# Shaping a minibinder against a PBP family protein

The starting design is a helical minibinder of 82 residues, resting against a surface made mostly of loops. That surface belongs to the target, a phospholipid-binding protein of the PBP family from Gammaproteobacteria. Every structure and every verdict on binding here is computed, not measured.

Target sequence: MRLTSPAFDDGETIPARYTPVNHNELPPLEFREVPAQARSLAVVIEDQDSPLGAEVTHWLAWNIPPETGHLDASALPEGVRLGTDSFGEVGYTGPNPPEGRHHYRFRVLALDGELALAEGATRSEFNRAVDGRILAEAELTGVYENYIDEAGGEGAPGDE

Starting design: NEMEEIRKKLEEAKDELLEKDYEKLKKRVEKMLKGVESIDPDKIEEEERKNMILARKWHVINMIKIYRKRRKKLKKEREERQ

Computed backbone of the complex, before any changes:
């Protein structure tokens, strides 16, 4: 199973359009080579460089049809449910690292069935629901750093 | 507590931000704080609850930093056009 994005390559910068200070849209995702036994897909987006480990959740989605090849913010398939991220949103919150360059892990899980979880479920509820049900997993890493592009727009700190 | 600290940080920043940015962030902060308090304790592990509070604190602090830079940049651009 493979997870890619047309918006950025594995290990490369997530475009600023997908961050909270801009449009805060889910980056487009593509799923390939999904196991034939998969009954649903789930996606988790998490910050790998949080001091709290992988538990800072930026997006949580499940009951994605296993035949889904392309997923983006404009057209979620019918039946997809969204969890509550670490920021209190039922939906996507893009990268906003407090310092330095953070690595954001996009994970797709192929599951042996659909989850009986209500919209807005917590990461803890999701983790319990998927336990023992994962057939395959793939990941894509994006990076982001606030203030990484200093061309022209940032100015010297003392410019008042 | 951590949630009250988040509110305090925002109020301390009020005069440093464009009014529209402050009002937008204030609304987001209140939604964030209510969201955690309303979660049934049986539906969330204690570690996840701590992580949510810290993640929200850092998000707010960083948004304040970005909005301060936005106001400073706008002021500089206006002065350069005069």
């Amino acid at each position: 199973m493979r997870l890619t994005s047309p918006a950025f390559d594995d290990g490369e910068t997530i475009p600023a359009r997908y961050t909270p200070v801009n449009h805060n849209e889910l980056p487009p995702l593509e799923f390939r080579e999904v196991p034939a036994q998969a009954r649903s897909l789930a996606v988790v987006i998490e910050d790998q460089d949080s001091p709290l480990g992988a538990e800072v959740t930026h997006w949580l989605a499940w009951n994605i049809p296993p035949e889904t090849g392309h997923l983006d913010a404009s057209a979620l398939p019918e039946g997809v449910r969204l969890g509550t991220d670490s920021f209190g949103e039922v939906g996507y919150t893009g990268p906003n690292p407090p310092e330095g360059r953070h690595h954001y892990r996009f994970r797709v899980l192929a599951l042996d069935g659909e989850l009986a979880l209500a919209e807005g479920a917590t990461r803890s509820e999701f983790n319990r629901a998927v336990d023992g049900r994962i057939l395959a997993e793939a990941e894509l890493t994006g990076v982001y750093e606030n203030y990484i592009d200093e061309a022209g727009g940032e100015g010297a700190p003392g410019d008042e | 507590n951590e949630m009250e600290e988040i509110r305090k940080k925002l109020e301390e920043a009020k005069d440093e931000l464009l009014e529209k940015d402050y009002e937008k962030l204030k609304k987001r902060v209140e939604k964030m704080l209510k969201g955690v308090e309303s979660i049934d304790p049986d539906k969330i592990e204690e570690e996840e609850r701590k992580n949510m509070i810290l993640a929200r604190k850092w998000h707010v602090i960083n948004m304040i930093k970005i909005y301060r830079k936005r106001r400073k940049k706008l002021k500089k651009e206006r002065e350069e056009r005069q």

The binder's third helix makes most of the contacts. Near its beginning, E48 hydrogen-bonds to target R123 and S124. Further along, N51 and L54 meet target L52, while A55, R56 and H59 gather around target F87, and M63 and I66 reach target V21. From the second helix, K31 forms a salt bridge with target E89.

Each trial makes one or more swaps in the reference, the best design so far, and is compared with it.

## The third helix and the loop before it

What happens when the starting design takes S38->N, K43->E and H59->Q?

Prediction: The variant is expected to be a far weaker binder. In the reference, S38 has no steady partner, K43 contacts target T122 and E125, and H59 lies against target P20 and F87 while hydrogen-bonding to N96. A glutamate at 43 might repel target E125, but the variant cannot be placed reliably, so its contacts are unknown.

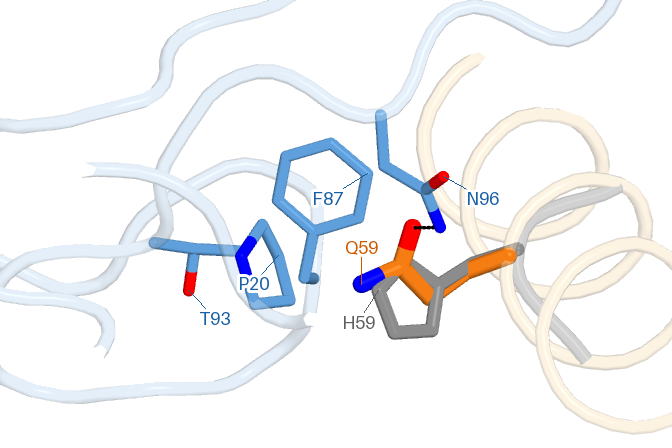
H59->Q beside target P20, F87 and N96, with the old side chain gray, the new one orange and target residues blue. These views use one predicted model apiece and draw its polar contacts as dashes; the text follows the consensus of the predictions, so the two can differ.

How do two charge reversals in the third helix, E48->R and R56->E, play out?

Prediction: Computed affinity is much lower, again with no trustworthy pose. Binder E48 accepts hydrogen bonds from the target backbone at R123 and S124, a job arginine's side chain cannot do. That may explain the drop, though replacing R56 also puts contacts with target S86 and F87 at risk.

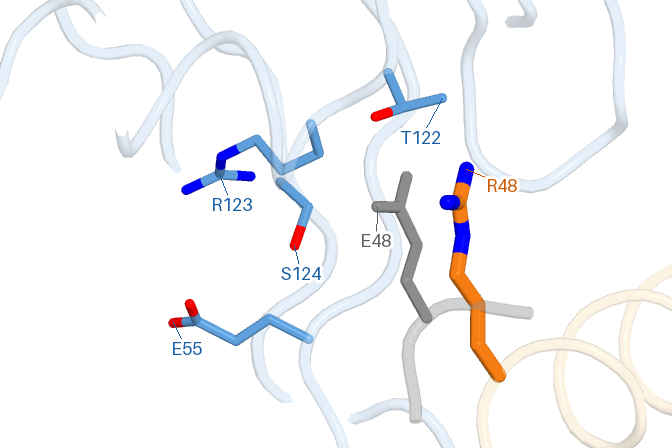
E48->R beside target T122, R123 and S124.

What follows from M32->G in the second helix, with N62->T and I66->E in the third?

Prediction: This design is predicted to bind far more tightly, and it becomes the reference. Binder G32 only grazes target F87, where methionine rests in the starting design. T62 stays against target N96 and P98 without asparagine's hydrogen bonds, and E66 keeps target V21 while adding N146. Binder R56 gains bonds to the target's F87 backbone and E89, and Y67 meets target V21, although K43 and E45 lose backbone hydrogen bonds. Smaller side chains may let the helices settle differently, but no swap can be credited alone.

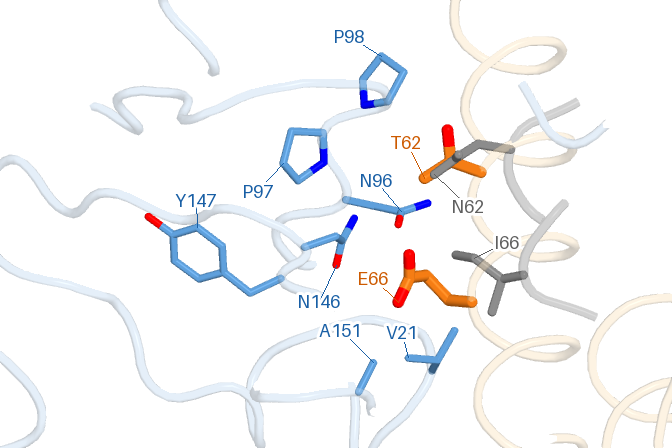
N62->T and I66->E near target V21, N96, P98 and N146.

Where do G32->E and the loop swap K43->R take this reference?

Prediction: Modelled binding is far weaker. Binder R43 adds a salt bridge to target E125 and hydrogen bonds to G120 and T122, while E32 finds no steady partner. The binder shifts, however, and both R28 and R56 lose their salt bridges to target E89. Placing an acid near E89 may cost more than the loop gains.

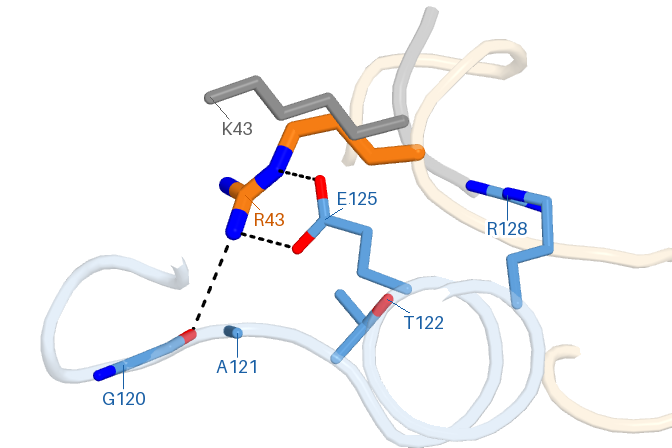
K43->R near target G120, T122 and E125.

What comes of E48->D, E66->F and R68->Q, spread along the third helix?

Prediction: The swaps are predicted to destabilize the complex greatly. Binder D48 still hydrogen-bonds to target S124, F66 keeps target V21 and trades N146 for I148, and position 68 has no steady contact either way. Binder R70 loses its hydrogen bond to the target's V21 backbone, while K69 and K73 gain contacts. These changes do not readily explain so large a drop.

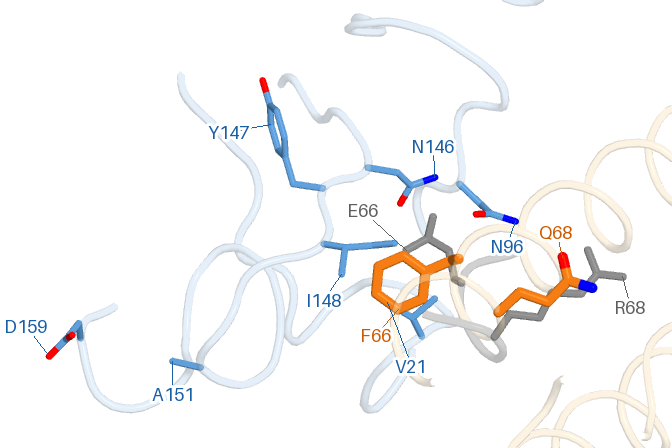
E66->F and R68->Q with target V21, N146 and I148.

And if the trial pairs I39->M with R70->E?

Prediction: Expected affinity is lower. Binder residue 39 moves from target T122 to T84, and K43 leaves target E125. Where R70 hydrogen-bonds to target N22 and the V21 backbone, E70 merely brushes V21. Glutamate cannot donate hydrogen bonds as arginine does, which plausibly contributes.

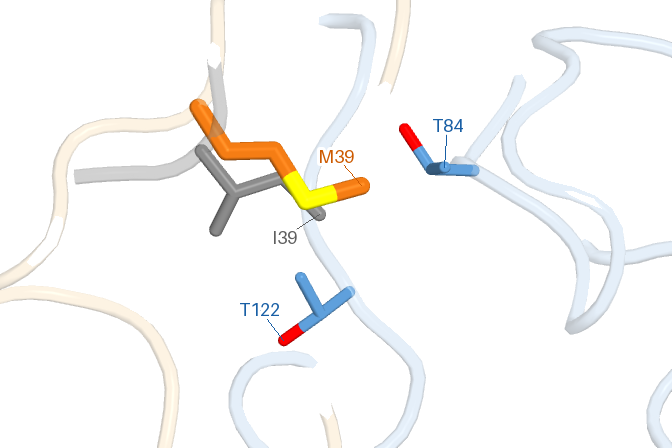
I39->M with target T84 and T122.

## The patch around target L52

What does N51->F do by itself, early in the third helix?

Prediction: The design is expected to be a stronger binder, and F51 is carried forward. In the reference, N51 hardly reaches target L52 and A54, whereas phenylalanine lies against both and adds V56. This swap owns the gain, probably because its ring covers a nonpolar patch that suits asparagine poorly. The gain comes even though binder H59 loses its contact with target P20 and its hydrogen bond to N96.

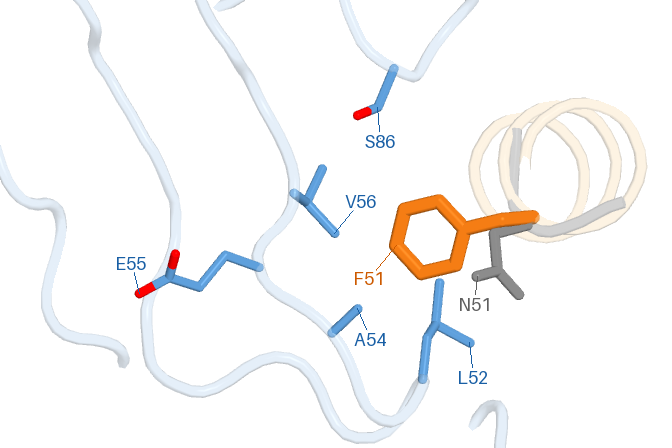
N51->F beside target L52, A54 and V56.

## The flanks near target E89 and D149

Do two conservative swaps, V36->I and K72->R, change anything?

Prediction: Computed affinity is higher, and both swaps join the reference. On the second helix, I36 turns a glancing contact with target G88 into close packing. On the third, R72 forms a salt bridge with target D149, which lysine scarcely reaches, and rests against A151. Added bulk or reach could help at either site, and the trial does not separate them.

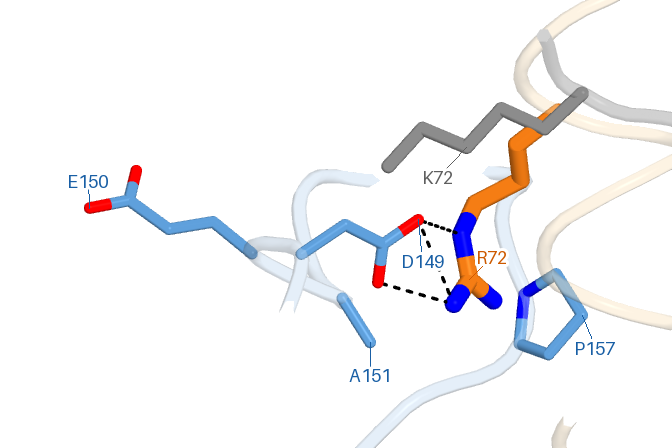
K72->R near target D149 and A151.

What about K31->R and K76->R, the same exchange at other lysines?

Prediction: Modelled binding is about the same, so the reference stays. Binder R31 turns a faint contact with target E89 into a salt bridge, and residue 76, previously unengaged, skims target D149. Both acids already have arginine partners, which may leave little to gain.

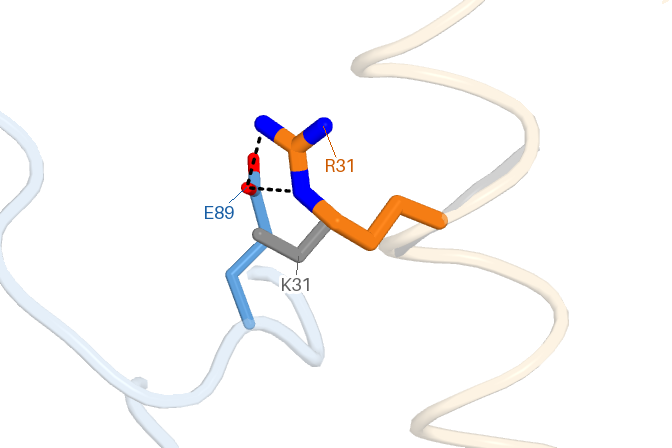
K31->R beside target E89.

How does the binder respond to E16->G, E48->L and Y67->W?

Prediction: It is predicted to bind far more weakly, and no dependable pose emerges. In the reference, E16 of the first helix sits near the like charge of target E160, E48 hydrogen-bonds to target S124, and Y67 leans on target V21. Leucine's side chain cannot make those hydrogen bonds, but glycine could also loosen its helix, and tryptophan could crowd its neighbours.

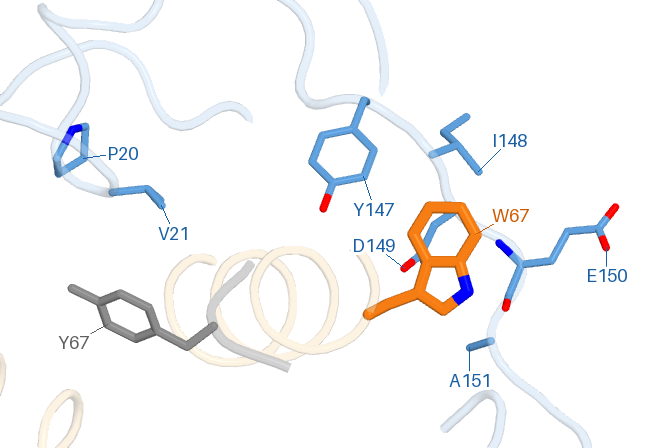
Y67->W laid onto the reference pose, near target P20, V21 and Y147.

What if K76->R comes with the loop swap L17->I?

Prediction: Expected affinity is essentially unchanged, and neither swap is kept. Position 17 has no steady target contact before or after. Binder R76 now forms a salt bridge with target D149, but R72 loses its contact with target A151, so the changes may cancel.

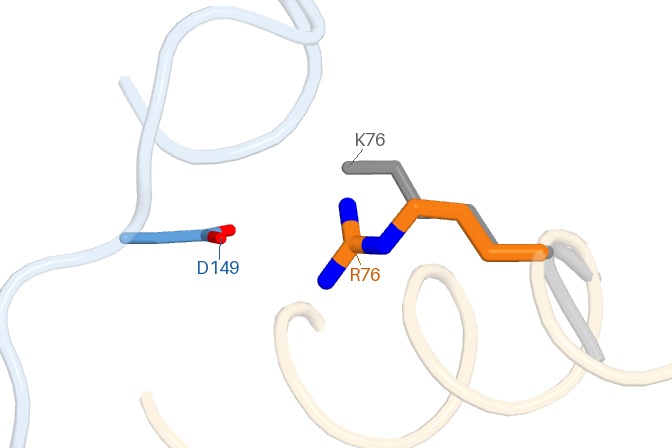
K76->R beside target D149.

## The face meeting target F87 and N96

What results from M63->I, E66->N and K69->E on successive turns of the third helix?

Prediction: Computed binding is much weaker. Binder M63 nestles against target P20, V21 and N96, whereas I63 only grazes N96. N66 gains hydrogen bonds to target N96 and N146 but leaves V21. E69 loses lysine's hold on target Y147 and D149, perhaps repelled by the latter. The binder shifts, and its R28 parts from target E89 and T93.

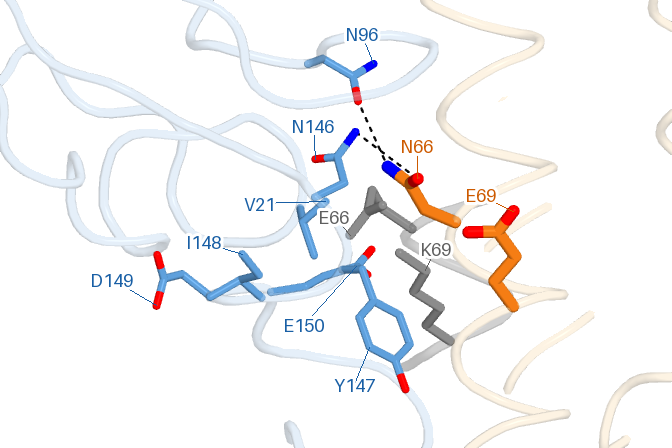
E66->N and K69->E near target N96, N146, Y147 and D149.

How do E48->K, A55->K and R70->F fare together?

Prediction: They are predicted to destabilize the complex severely, with no reliable placement. The swaps replace side chains that hydrogen-bond to target S124 and V21, and put a long, charged lysine where A55 fits against target S86 and F87. Any of the three could be responsible.

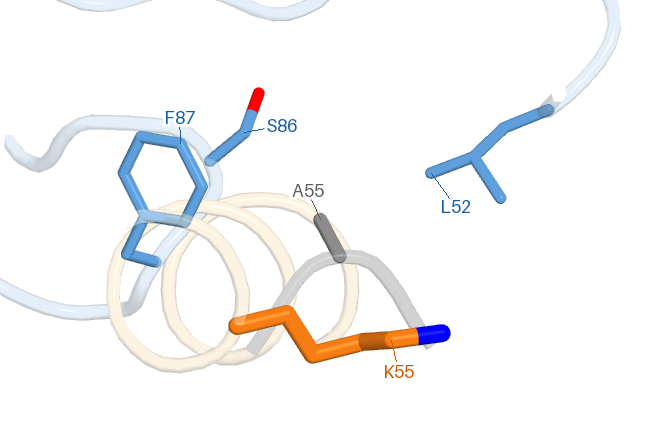
A55->K laid onto the reference pose, with target L52, S86 and F87.

What does K31->R do alongside H59->N?

Prediction: Modelled affinity holds roughly level, and the reference stands. Binder R31 again pairs with target E89. N59 keeps histidine's contact with target F87 and adds a backbone hydrogen bond to N96, yet the added bonds bring no clear benefit.

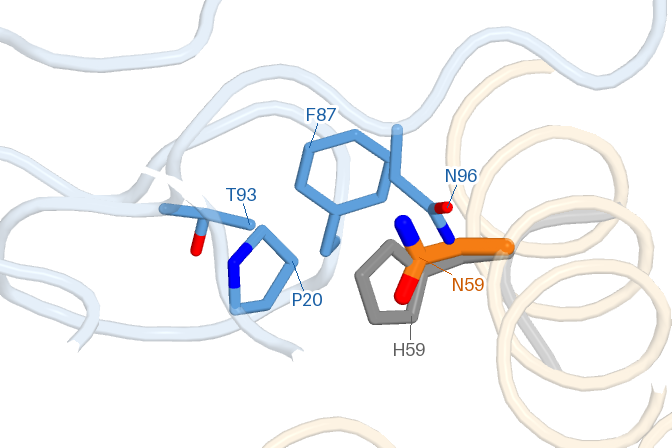
H59->N among target P20, F87, T93 and N96.

And what does H59->N do alone?

Prediction: The variant is expected to bind about as tightly as the reference, and it is not adopted. N59 makes the same contacts with target F87 and N96, so histidine appears replaceable here. This cautions against blaming H59->Q for the first trial, although both the side chain and the surrounding design differ.

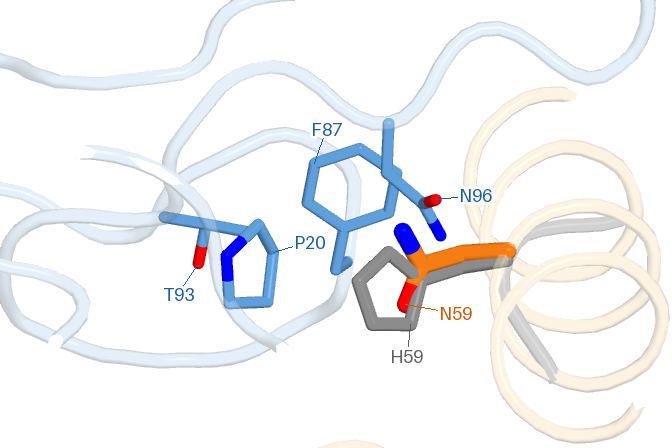
H59->N with target F87 and N96 in view.

## The whole interface

The best design overall carries M32->G, V36->I, N51->F, N62->T, I66->E and K72->R. Its predicted binding is far stronger than the starting design's, and its interface is modelled with confidence.

Final design: NEMEEIRKKLEEAKDELLEKDYEKLKKRVEKGLKGIESIDPDKIEEEERKFMILARKWHVITMIKEYRKRRRKLKKEREERQ

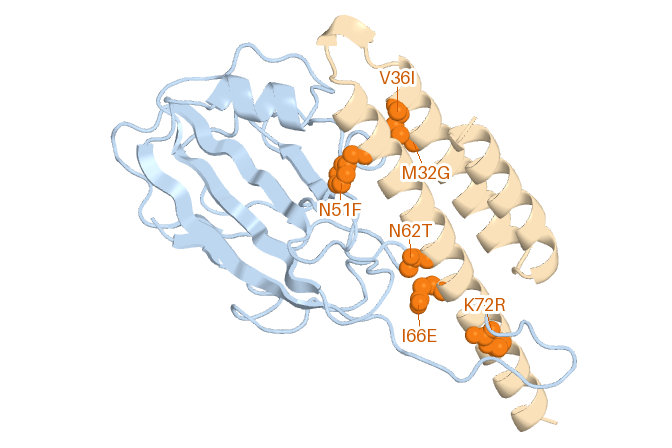
The final complex, with the target pale blue, the binder pale orange and side chains that differ from the start as orange spheres.

The predictions favor a long helix with nonpolar contacts along its middle and polar anchors at both ends. The clearest evidence supports an aromatic ring at binder position 51, over target L52, A54 and V56. The other preferences are inferred from grouped swaps: small residues at 32 and 55 near target F87, isoleucine at 36 and 39, threonine at 62, and methionine at 63 with glutamate at 66 beside target V21.

Among polar contacts, the predictions favor glutamate at binder position 48 for target S124, since every trial replacing it fares far worse, though none replaces it alone. They also favor keeping binder R28 and R56 against target E89, K69 and R72 near target D149, and a hydrogen-bond donor at 70 for the target's V21 backbone.

They argue against acids facing target E89 or D149, and against local gains that displace the binder. Further arginines aimed at acids that already have partners bring no clear predicted benefit.